# Minibinder design against an Actinomycetes universal stress protein

A lone cysteine, set between two prolines, marks the binding site on this target, a universal stress protein family protein from Actinomycetes. It lies in the loop joining a leucine-rich helix to the last strand. Structures and changes in binding are all computed, and none has been confirmed by experiment.

Target sequence: MTIVVGHLATAEGQEALNAAIAEGERTGGEVVVVVSRRDGAVPETEDAELDQLGARFVDAGVTHQIRVVNESVDVADDLVSAALEVDADLLVIGLRRRSPVGKLILGSNAQRILLEAPCPVLAVKPARP

Starting binder: SSSDRLPIRIYGGLKTEKDQYEFLDYIQEVFEVLDDDDLSKKEKEKKKEKLEKELEKFEALMPKKDKNVERMVKSIEDALEEKANQ

This is the structural model for those sequences.
């Protein structure tokens, strides 16, 4: 089983990552983490980010790969393309709130992923503050 | 708490853009109900009945022997049942 998820700095992105790790723990599946970067350069701080990301999977006992997309233009396309390339069984995304106490919304990236993904999409409701 | 995760299957399930966008609206409504802590027990039951009836309409438009559609439908039904029992 192969699970695709993005590593995004947003709250909904982190909830999606947590859910993907949990699915990997539950199923024994491999998690392919997509890191979309607008710049091509890889400074030392970005290496620490990837190290910390990898450590989360190792600590959970979850098999993973990290796929970096340099000079990314469209995060939704990066995720759909990765799911196609690895023949993913599941793509995990987080839903966004309009504000900390606001309604859940399907943002444009979430809608595009739901419409275009080649596999089921696990949509994750964010925790309440 | 209620189920925070639903496996959604639109790609390859619904044939027309109109049906796909209507189902996106349905999914958002499902999440709004699951996320609404202020509903009375009576309101939760009424919303569950409405959302399950709407789900049957969308399911009728999807491939019949698709295990991903079946998993999605069951997951939505289970989440709504859990919410109604809170």
């Amino acid at each position: 089983m192969t699970i695709v998820v993005g590593h995004l700095a947003t709250a909904e992105g982190q909830e999606a990552l947590n859910a993907a790790i949990a699915e990997g723990e539950r199923t024994g599946g491999e998690v392919v983490v997509v890191v979309s970067r607008r710049d091509g350069a890889v400074p030392e701080t970005e290496d620490a980010e990837l190290d910390q990301l990898g450590a989360r999977f190792v600590d959970a006992g979850v098999t993973h790969q990290i796929r970096v997309v340099n000079e990314s233009v469209d995060v939704a396309d990066d995720l759909v393309s990765a799911a196609l390339e690895v023949d993913a069984d599941l793509l995990v995304i987080g839903l966004r709130r309009r504000s900390p106490v606001g309604k859940l919304i399907l943002g444009s990236n979430a809608q595009r992923i739901l419409l275009e993904a080649p596999c089921p999409v696990l949509a994750v409701k964010p925790a309440r503050p | 708490s209620s189920s925070d995760r639903l496996p959604i299957r639109i790609y390859g399930g619904l044939k027309t853009e109109k049906d796909q966008y209507e189902f996106l609206d349905y999914i958002q409504e499902v999440f709004e109900v699951l996320d609404d802590d202020d509903l009375s027990k009576k309101e939760k039951e009424k919303k569950k009945e409405k959302l399950e009836k709407e789900l049957e309409k969308f399911e009728a438009l999807m491939p019949k022997k698709d295990k991903n559609v079946e998993r999605m439908v069951k997951s939505i039904e289970d989440a709504l049942e859990e919410k109604a029992n809170q």

In the starting design, the binder's first strand pairs with target Val121 and Ala123. Its first helix runs from target Leu114 and Leu115, past Leu106 and Leu104, to a basic cluster of Arg97, Lys125 and Arg128. Each variant is compared with the parent sequence, the best design up to that point. All substitutions are in the binder.

Variant 1. Leu6 to Val and Phe31 to Tyr. Leu6, in the strand, makes a backbone hydrogen bond with target Ala123, while Phe31, in the first helix, rests on Leu95, Leu104 and Ala123. The pair is predicted to spare affinity, and the parent stays. Tyr31 keeps that packing, reaches Lys125 and hydrogen-bonds to the Ala123 backbone. The binder shifts, and Ile8 takes over the strand bond from position 6, so gains and losses may cancel.

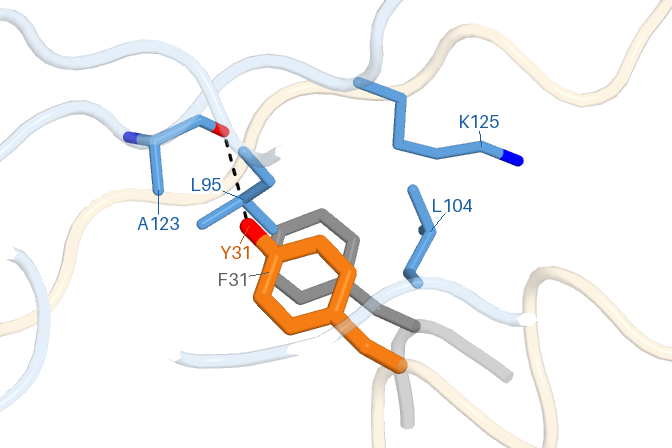
Phe31 to Tyr beside target Leu95, Leu104, Ala123 and Lys125, with the old side chain gray, the new one orange and target residues blue. Only one of the repeated predictions is pictured each time, with dashes for its possible hydrogen bonds; the text counts only contacts that most of the models share.

Variant 2. Leu34 to Arg, at a first-helix position that only grazes target Lys125. This binder is predicted to bind far more loosely. No reliable pose emerges, so contacts cannot explain the result, but a positive charge beside the target's basic cluster is a plausible cause.

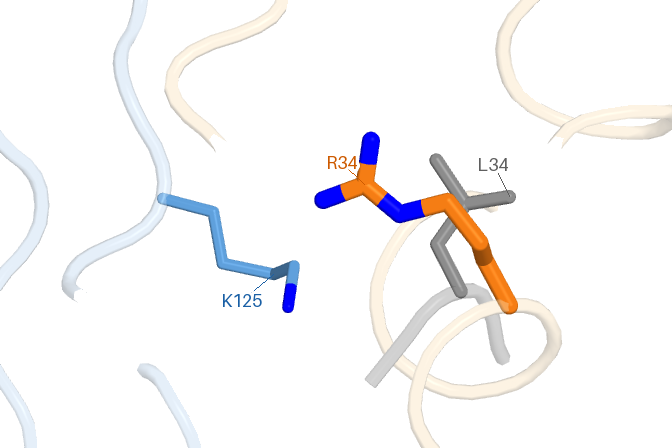
Leu34 to Arg near target Lys125, with the variant laid onto the parent's pose.

Variant 3. Glu32 to Asp and Asp35 to Pro, both in the first helix. Glu32 brushes target Leu104, and Asp35 forms salt bridges with Arg97, Lys125 and Arg128. If the binder takes on both, its engagement will likely be severely impaired. Asp32 meets Lys103, Pro35 only skims Lys125, and the pose moves. Proline removes the charge and can distort a helix, making it the likelier culprit, though it is not tested alone.

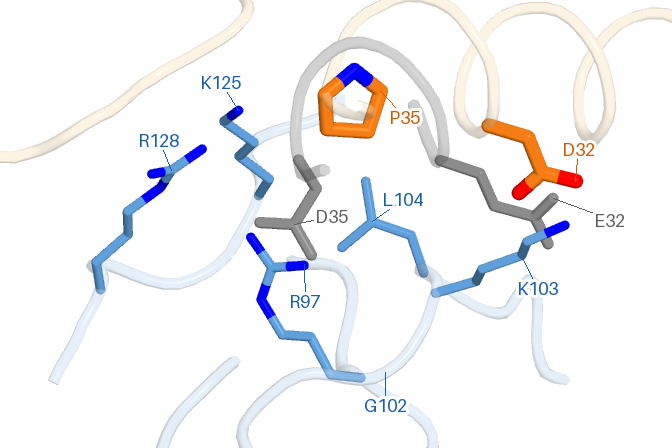
Asp35 to Pro and Glu32 to Asp, with target Arg97, Lys103, Leu104, Lys125 and Arg128.

Variant 4. Arg5 to Lys and Leu34 to Met. Arg5, in the strand, lies against target Ala19, Leu122 and Val124, and Leu34 is at the fringe near Lys125. In the model, these substitutions leave the strength of the interaction about the same, and the parent stays. Both new residues just reach Lys125, and the strand slips, with binder Ile10 now bonding to Val121. Tolerance of neutral methionine fits the idea that charge is the trouble with Arg34.

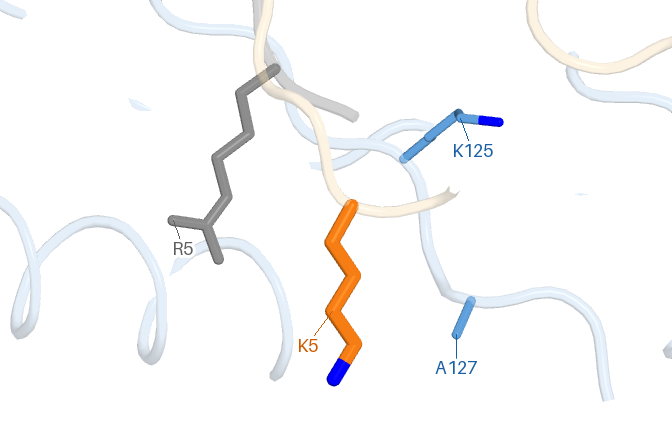
Arg5 to Lys near target Lys125 and Ala127, with the parent laid onto the new pose.

Variant 5. Arg5 to Gly removes the side chain lying on target Ala19, Leu122 and Val124. The substitution is predicted to boost affinity, and this becomes the parent sequence. Gly5 makes only light contact with Leu122, Ala123 and Val124, and binder Asp4 loses its salt bridge to Lys125. The contacts do not explain the gain. Perhaps a long side chain crowds the pairing strands.

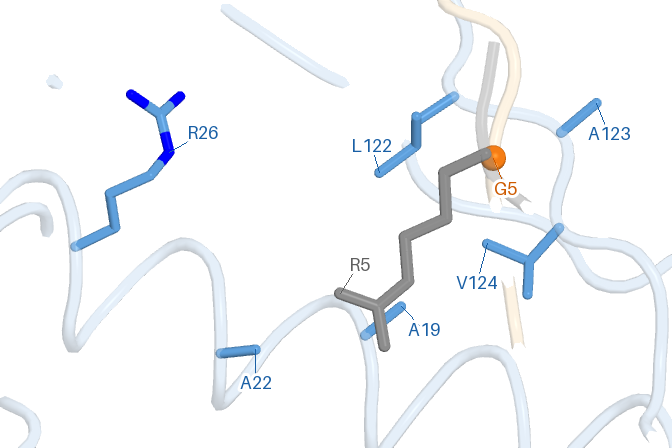
Arg5 to Gly, with target Ala19, Ala22, Arg26, Leu122, Ala123 and Val124.

Variant 6. Ile8 to Tyr. This strand residue packs against target Leu114 and shares a backbone hydrogen bond with Val121. The variant is expected to bind much more loosely. Tyr8 finds no stable contact, the binder moves, and the bond from Leu6 to target Ala123 goes too. The ring is probably too large for the space isoleucine fills.

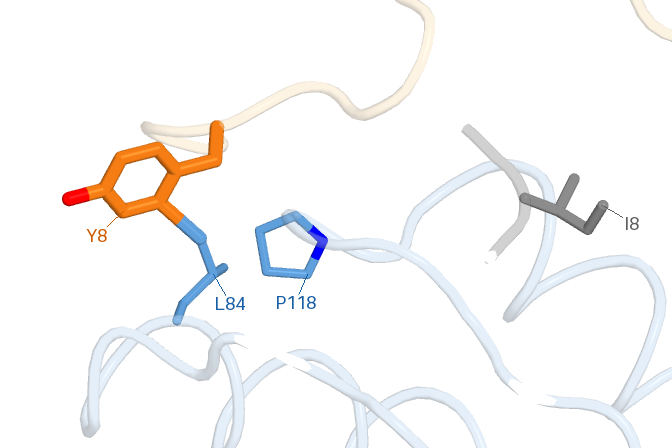
Ile8 to Tyr with target Leu84 and Pro118, the parent laid onto the new pose.

Variant 7. Ile10 to Ala and Leu24 to Gly. Ile10, in the loop after the strand, touches target Leu114, and Leu24, in the first helix, covers Gln111, Leu114 and Leu115. With both substitutions, engagement will likely be badly impaired. Ala10 still reaches Leu114 and adds Ala117, but Gly24 has little contact, and binder Tyr21 lets go of Leu115. Lost hydrophobic bulk and a glycine-weakened helix could both contribute.

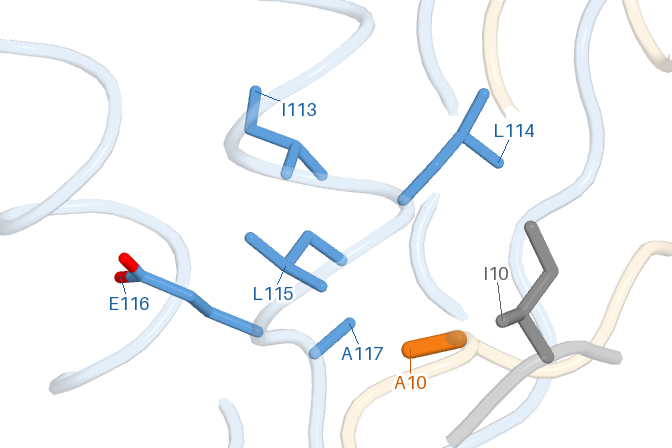
Ile10 to Ala beside target Ile113, Leu114, Leu115, Glu116 and Ala117.

Variant 8. Ser2 to Asp and Gly5 to Leu. Ser2, near the N-terminus, grazes target Lys125, and Gly5 sits lightly over Leu122 to Val124. Together they greatly weaken the predicted interaction. Asp2 stays peripheral and Leu5 packs on Leu122, while binder Tyr11 and Tyr21 lose Ala117 and Leu115, respectively. This fits crowding at position 5, although Asp2 may share the blame.

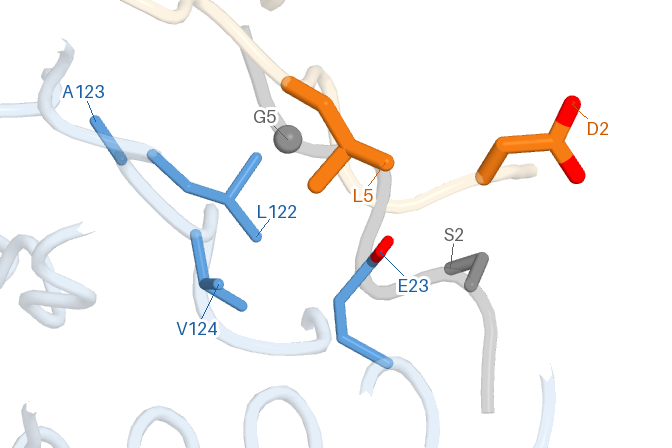
Gly5 to Leu and Ser2 to Asp, with target Glu23, Leu122, Ala123 and Val124.

Variant 9. Ile27 to Glu, where the first helix leans on target Leu106. The substitution compromises predicted affinity. Glu27 leaves Leu106 and only brushes Leu114, and the strand slides so that Ile10 replaces Ile8 opposite target Val121. A carboxylate is presumably hard to bury among these leucines.

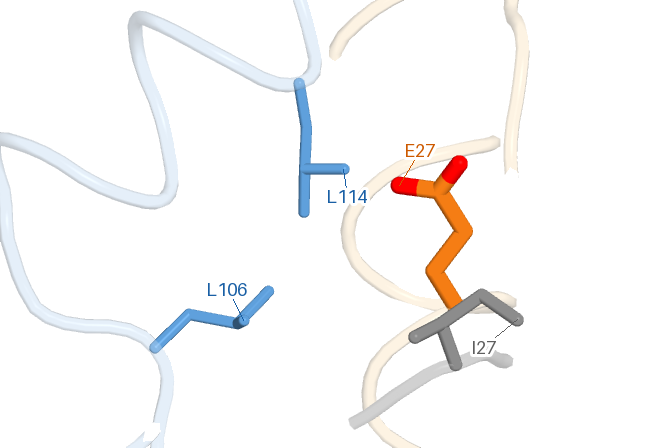
Ile27 to Glu between target Leu106 and Leu114.

Variant 10. Ser1 to Ala and Leu6 to Phe. Ser1 has no lasting target contact, and Leu6 pairs through its backbone with Ala123. This binder is modelled as binding more loosely. Ala1 remains free, while Phe6 keeps the backbone bond and adds packing on Leu95, Leu104 and Lys125. However, binder Ile8 loses Leu114 and Val121, suggesting that the ring gains its contacts by displacing the strand.

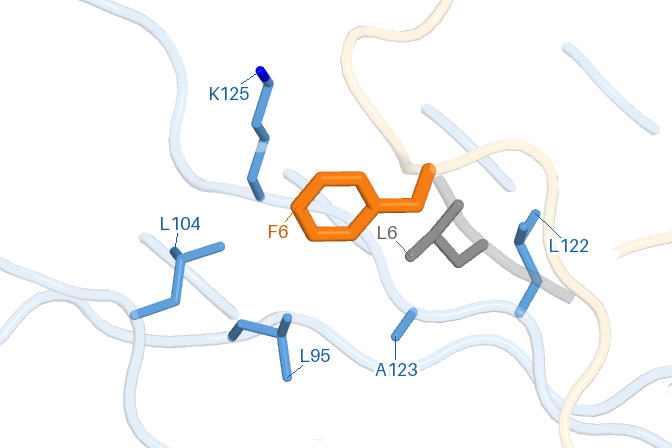
Leu6 to Phe, with target Leu95, Leu104, Leu122, Ala123 and Lys125.

Variant 11. Gln20 to Leu, at a first-helix position resting on target Leu115. If the binder takes this on, engagement will likely be strongly impaired. Leu20 still touches Leu115, but the strand changes register, with Ile8 bonding to Ala123 in place of Val121. The local contacts do not reveal why an apparently good hydrophobic match has this effect.

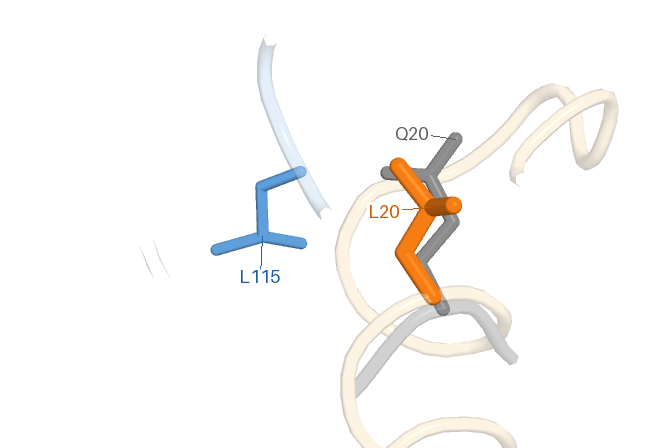
Gln20 to Leu beside target Leu115.

Variant 12. Ile8 to Tyr and Gln28 to Leu. Ile8 holds target Leu114 and Val121, while Gln28, in the first helix, hydrogen-bonds to the backbone of Leu104 and Leu106. The pair sharply weakens the computed interaction. Tyr8 only skims the target strand, and Leu28, lacking an amide, gives up those bonds. Since Tyr8 alone already causes a large drop, the cost of Leu28 is unclear.

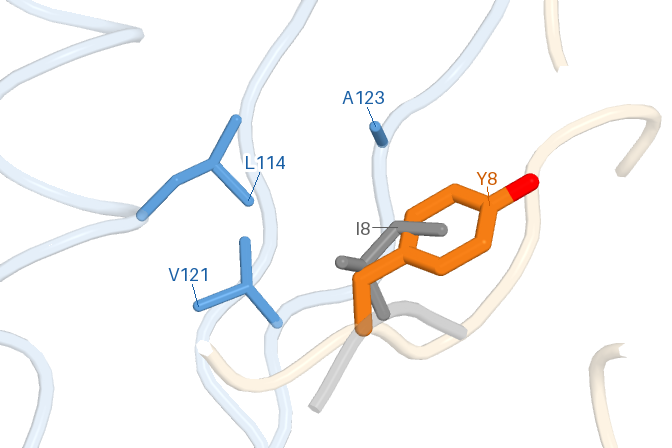
Ile8 to Tyr near target Leu114, Val121 and Ala123.

Variant 13. Leu24 to Phe, over target Gln111, Leu114 and Leu115. The substitution is predicted to compromise affinity severely. Phe24 keeps these neighbors and adds Leu106, but the binder shifts and Ile8 comes off Leu114. The ring probably overfills the space, and the result with Gly24 is also consistent with a need for intermediate size.

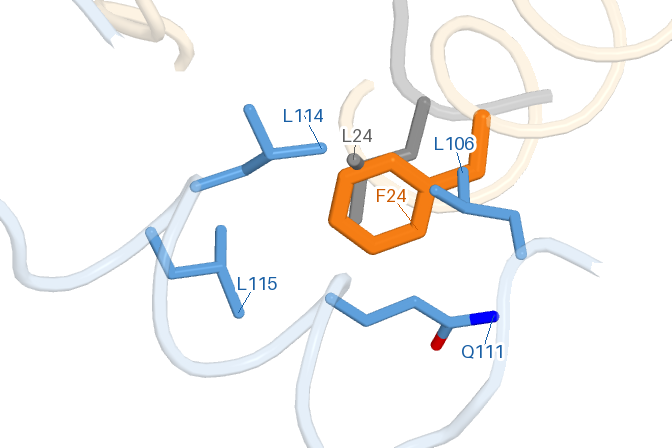
Leu24 to Phe among target Leu106, Gln111, Leu114 and Leu115.

Variant 14. Ile27 to Trp and Asp37 to Glu. Ile27 packs against target Leu106, and Asp37, in the loop after the first helix, forms a salt bridge with Arg128. The variant is expected to bind far more loosely. Glu37 keeps the bridge, whereas Trp27 hardly reaches Leu106. A poorly fitting indole is the more likely cause, though the two are not separated.

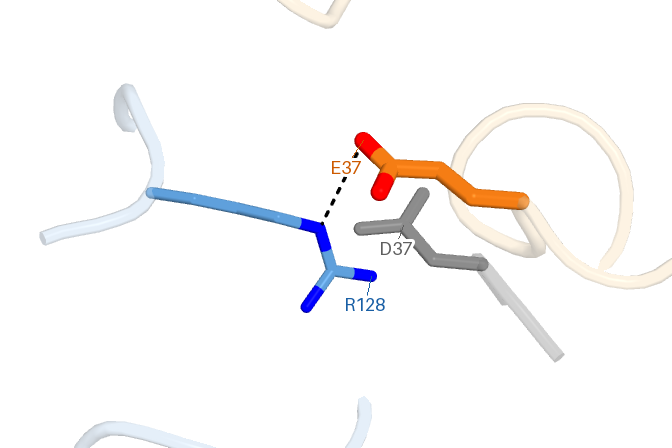
Asp37 to Glu beside target Arg128.

Variant 15. Arg9 to Tyr and Ile10 to Met, both in the loop after the strand. Arg9 has only slight contact with target Pro120, and Ile10 packs on Leu114. With both, engagement will likely be enhanced, and this becomes the parent sequence. Tyr9 lies on Cys119 and Pro120, and Met10 spans Leu114 and Leu115. Aromatic rings stack well on proline and methionine adapts to uneven nonpolar surfaces, so either or both may be responsible.

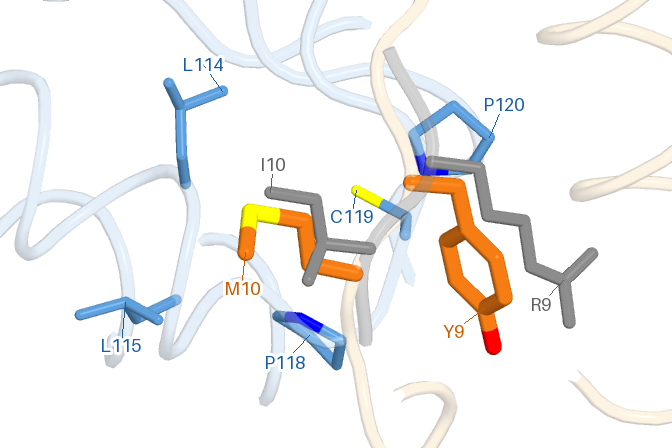
Arg9 to Tyr and Ile10 to Met, with target Leu114, Leu115, Pro118, Cys119 and Pro120.

Variant 16. Tyr11 to Gln and Val73 to Leu. Tyr11, in the same loop, covers target Ala117 and Pro118, while Val73, in the third helix, has no steady target contact. The substitutions weaken the predicted interaction. Gln11 trades the packing for a hydrogen bond to the Leu115 backbone, which seems a poor exchange. Leu73 stays off the target, but an effect on the binder's fold cannot be excluded.

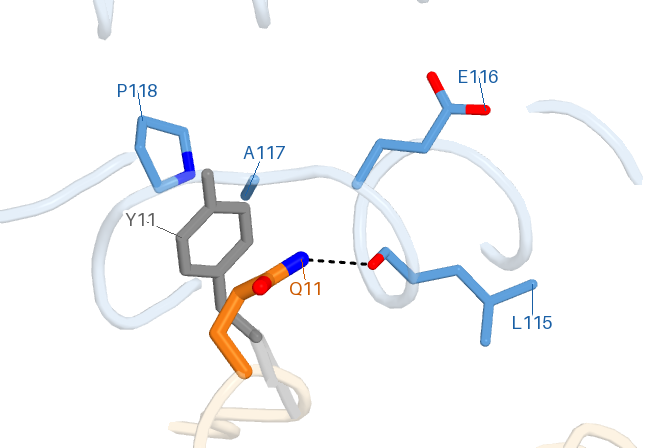
Tyr11 to Gln beside target Leu115, Glu116, Ala117 and Pro118.

Variant 17. Met10 to Pro replaces the side chain spanning target Leu114 and Leu115. This is predicted to compromise affinity heavily. Pro10 makes no lasting contact, and binder Tyr9 and Tyr11 lose Cys119 and Pro118, respectively. Proline probably both uncovers the leucines and bends the loop away from the target.

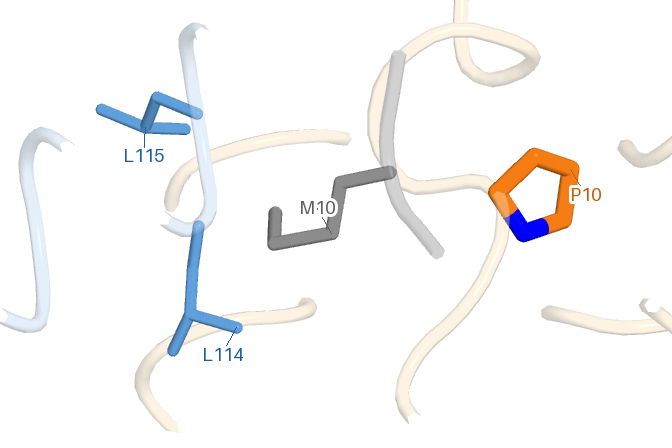
Met10 to Pro near target Leu114 and Leu115.

The best design is variant 15, which carries Arg5 to Gly, Arg9 to Tyr and Ile10 to Met. It is predicted to bind far better than the starting design, with a confidently modelled interface.

Final binder: SSSDGLPIYMYGGLKTEKDQYEFLDYIQEVFEVLDDDDLSKKEKEKKKEKLEKELEKFEALMPKKDKNVERMVKSIEDALEEKANQ

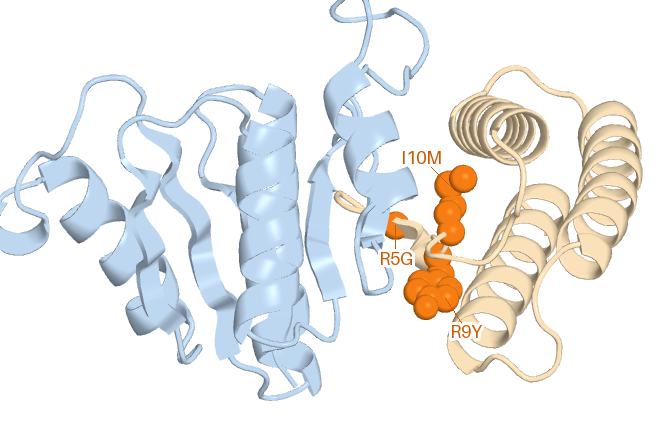
The final complex, with the target pale blue, the binder pale orange and side chains that differ from the start as orange spheres.

The predictions favor a binder whose strand pairs in register, Leu6 with target Ala123 and Ile8 with Val121, preceded by glycine at position 5. The following loop does best with tyrosines at 9 and 11 over the target's cysteine and prolines, and methionine at 10 on Leu114 and Leu115. In the first helix, they favor medium aliphatic side chains at 24 and 27 against the target's leucines, glutamine at 20 and 28, and an aromatic ring at 31. Acidic residues at 35 and 37 complement the target's basic cluster.

The predictions disfavor large rings at 8 and 24, and probably at 6 and 27, as well as leucine at 20, an acid at 27 and arginine at 34. Proline is best avoided at 10 and probably at 35. Added contacts tend not to pay when they push the strand out of register.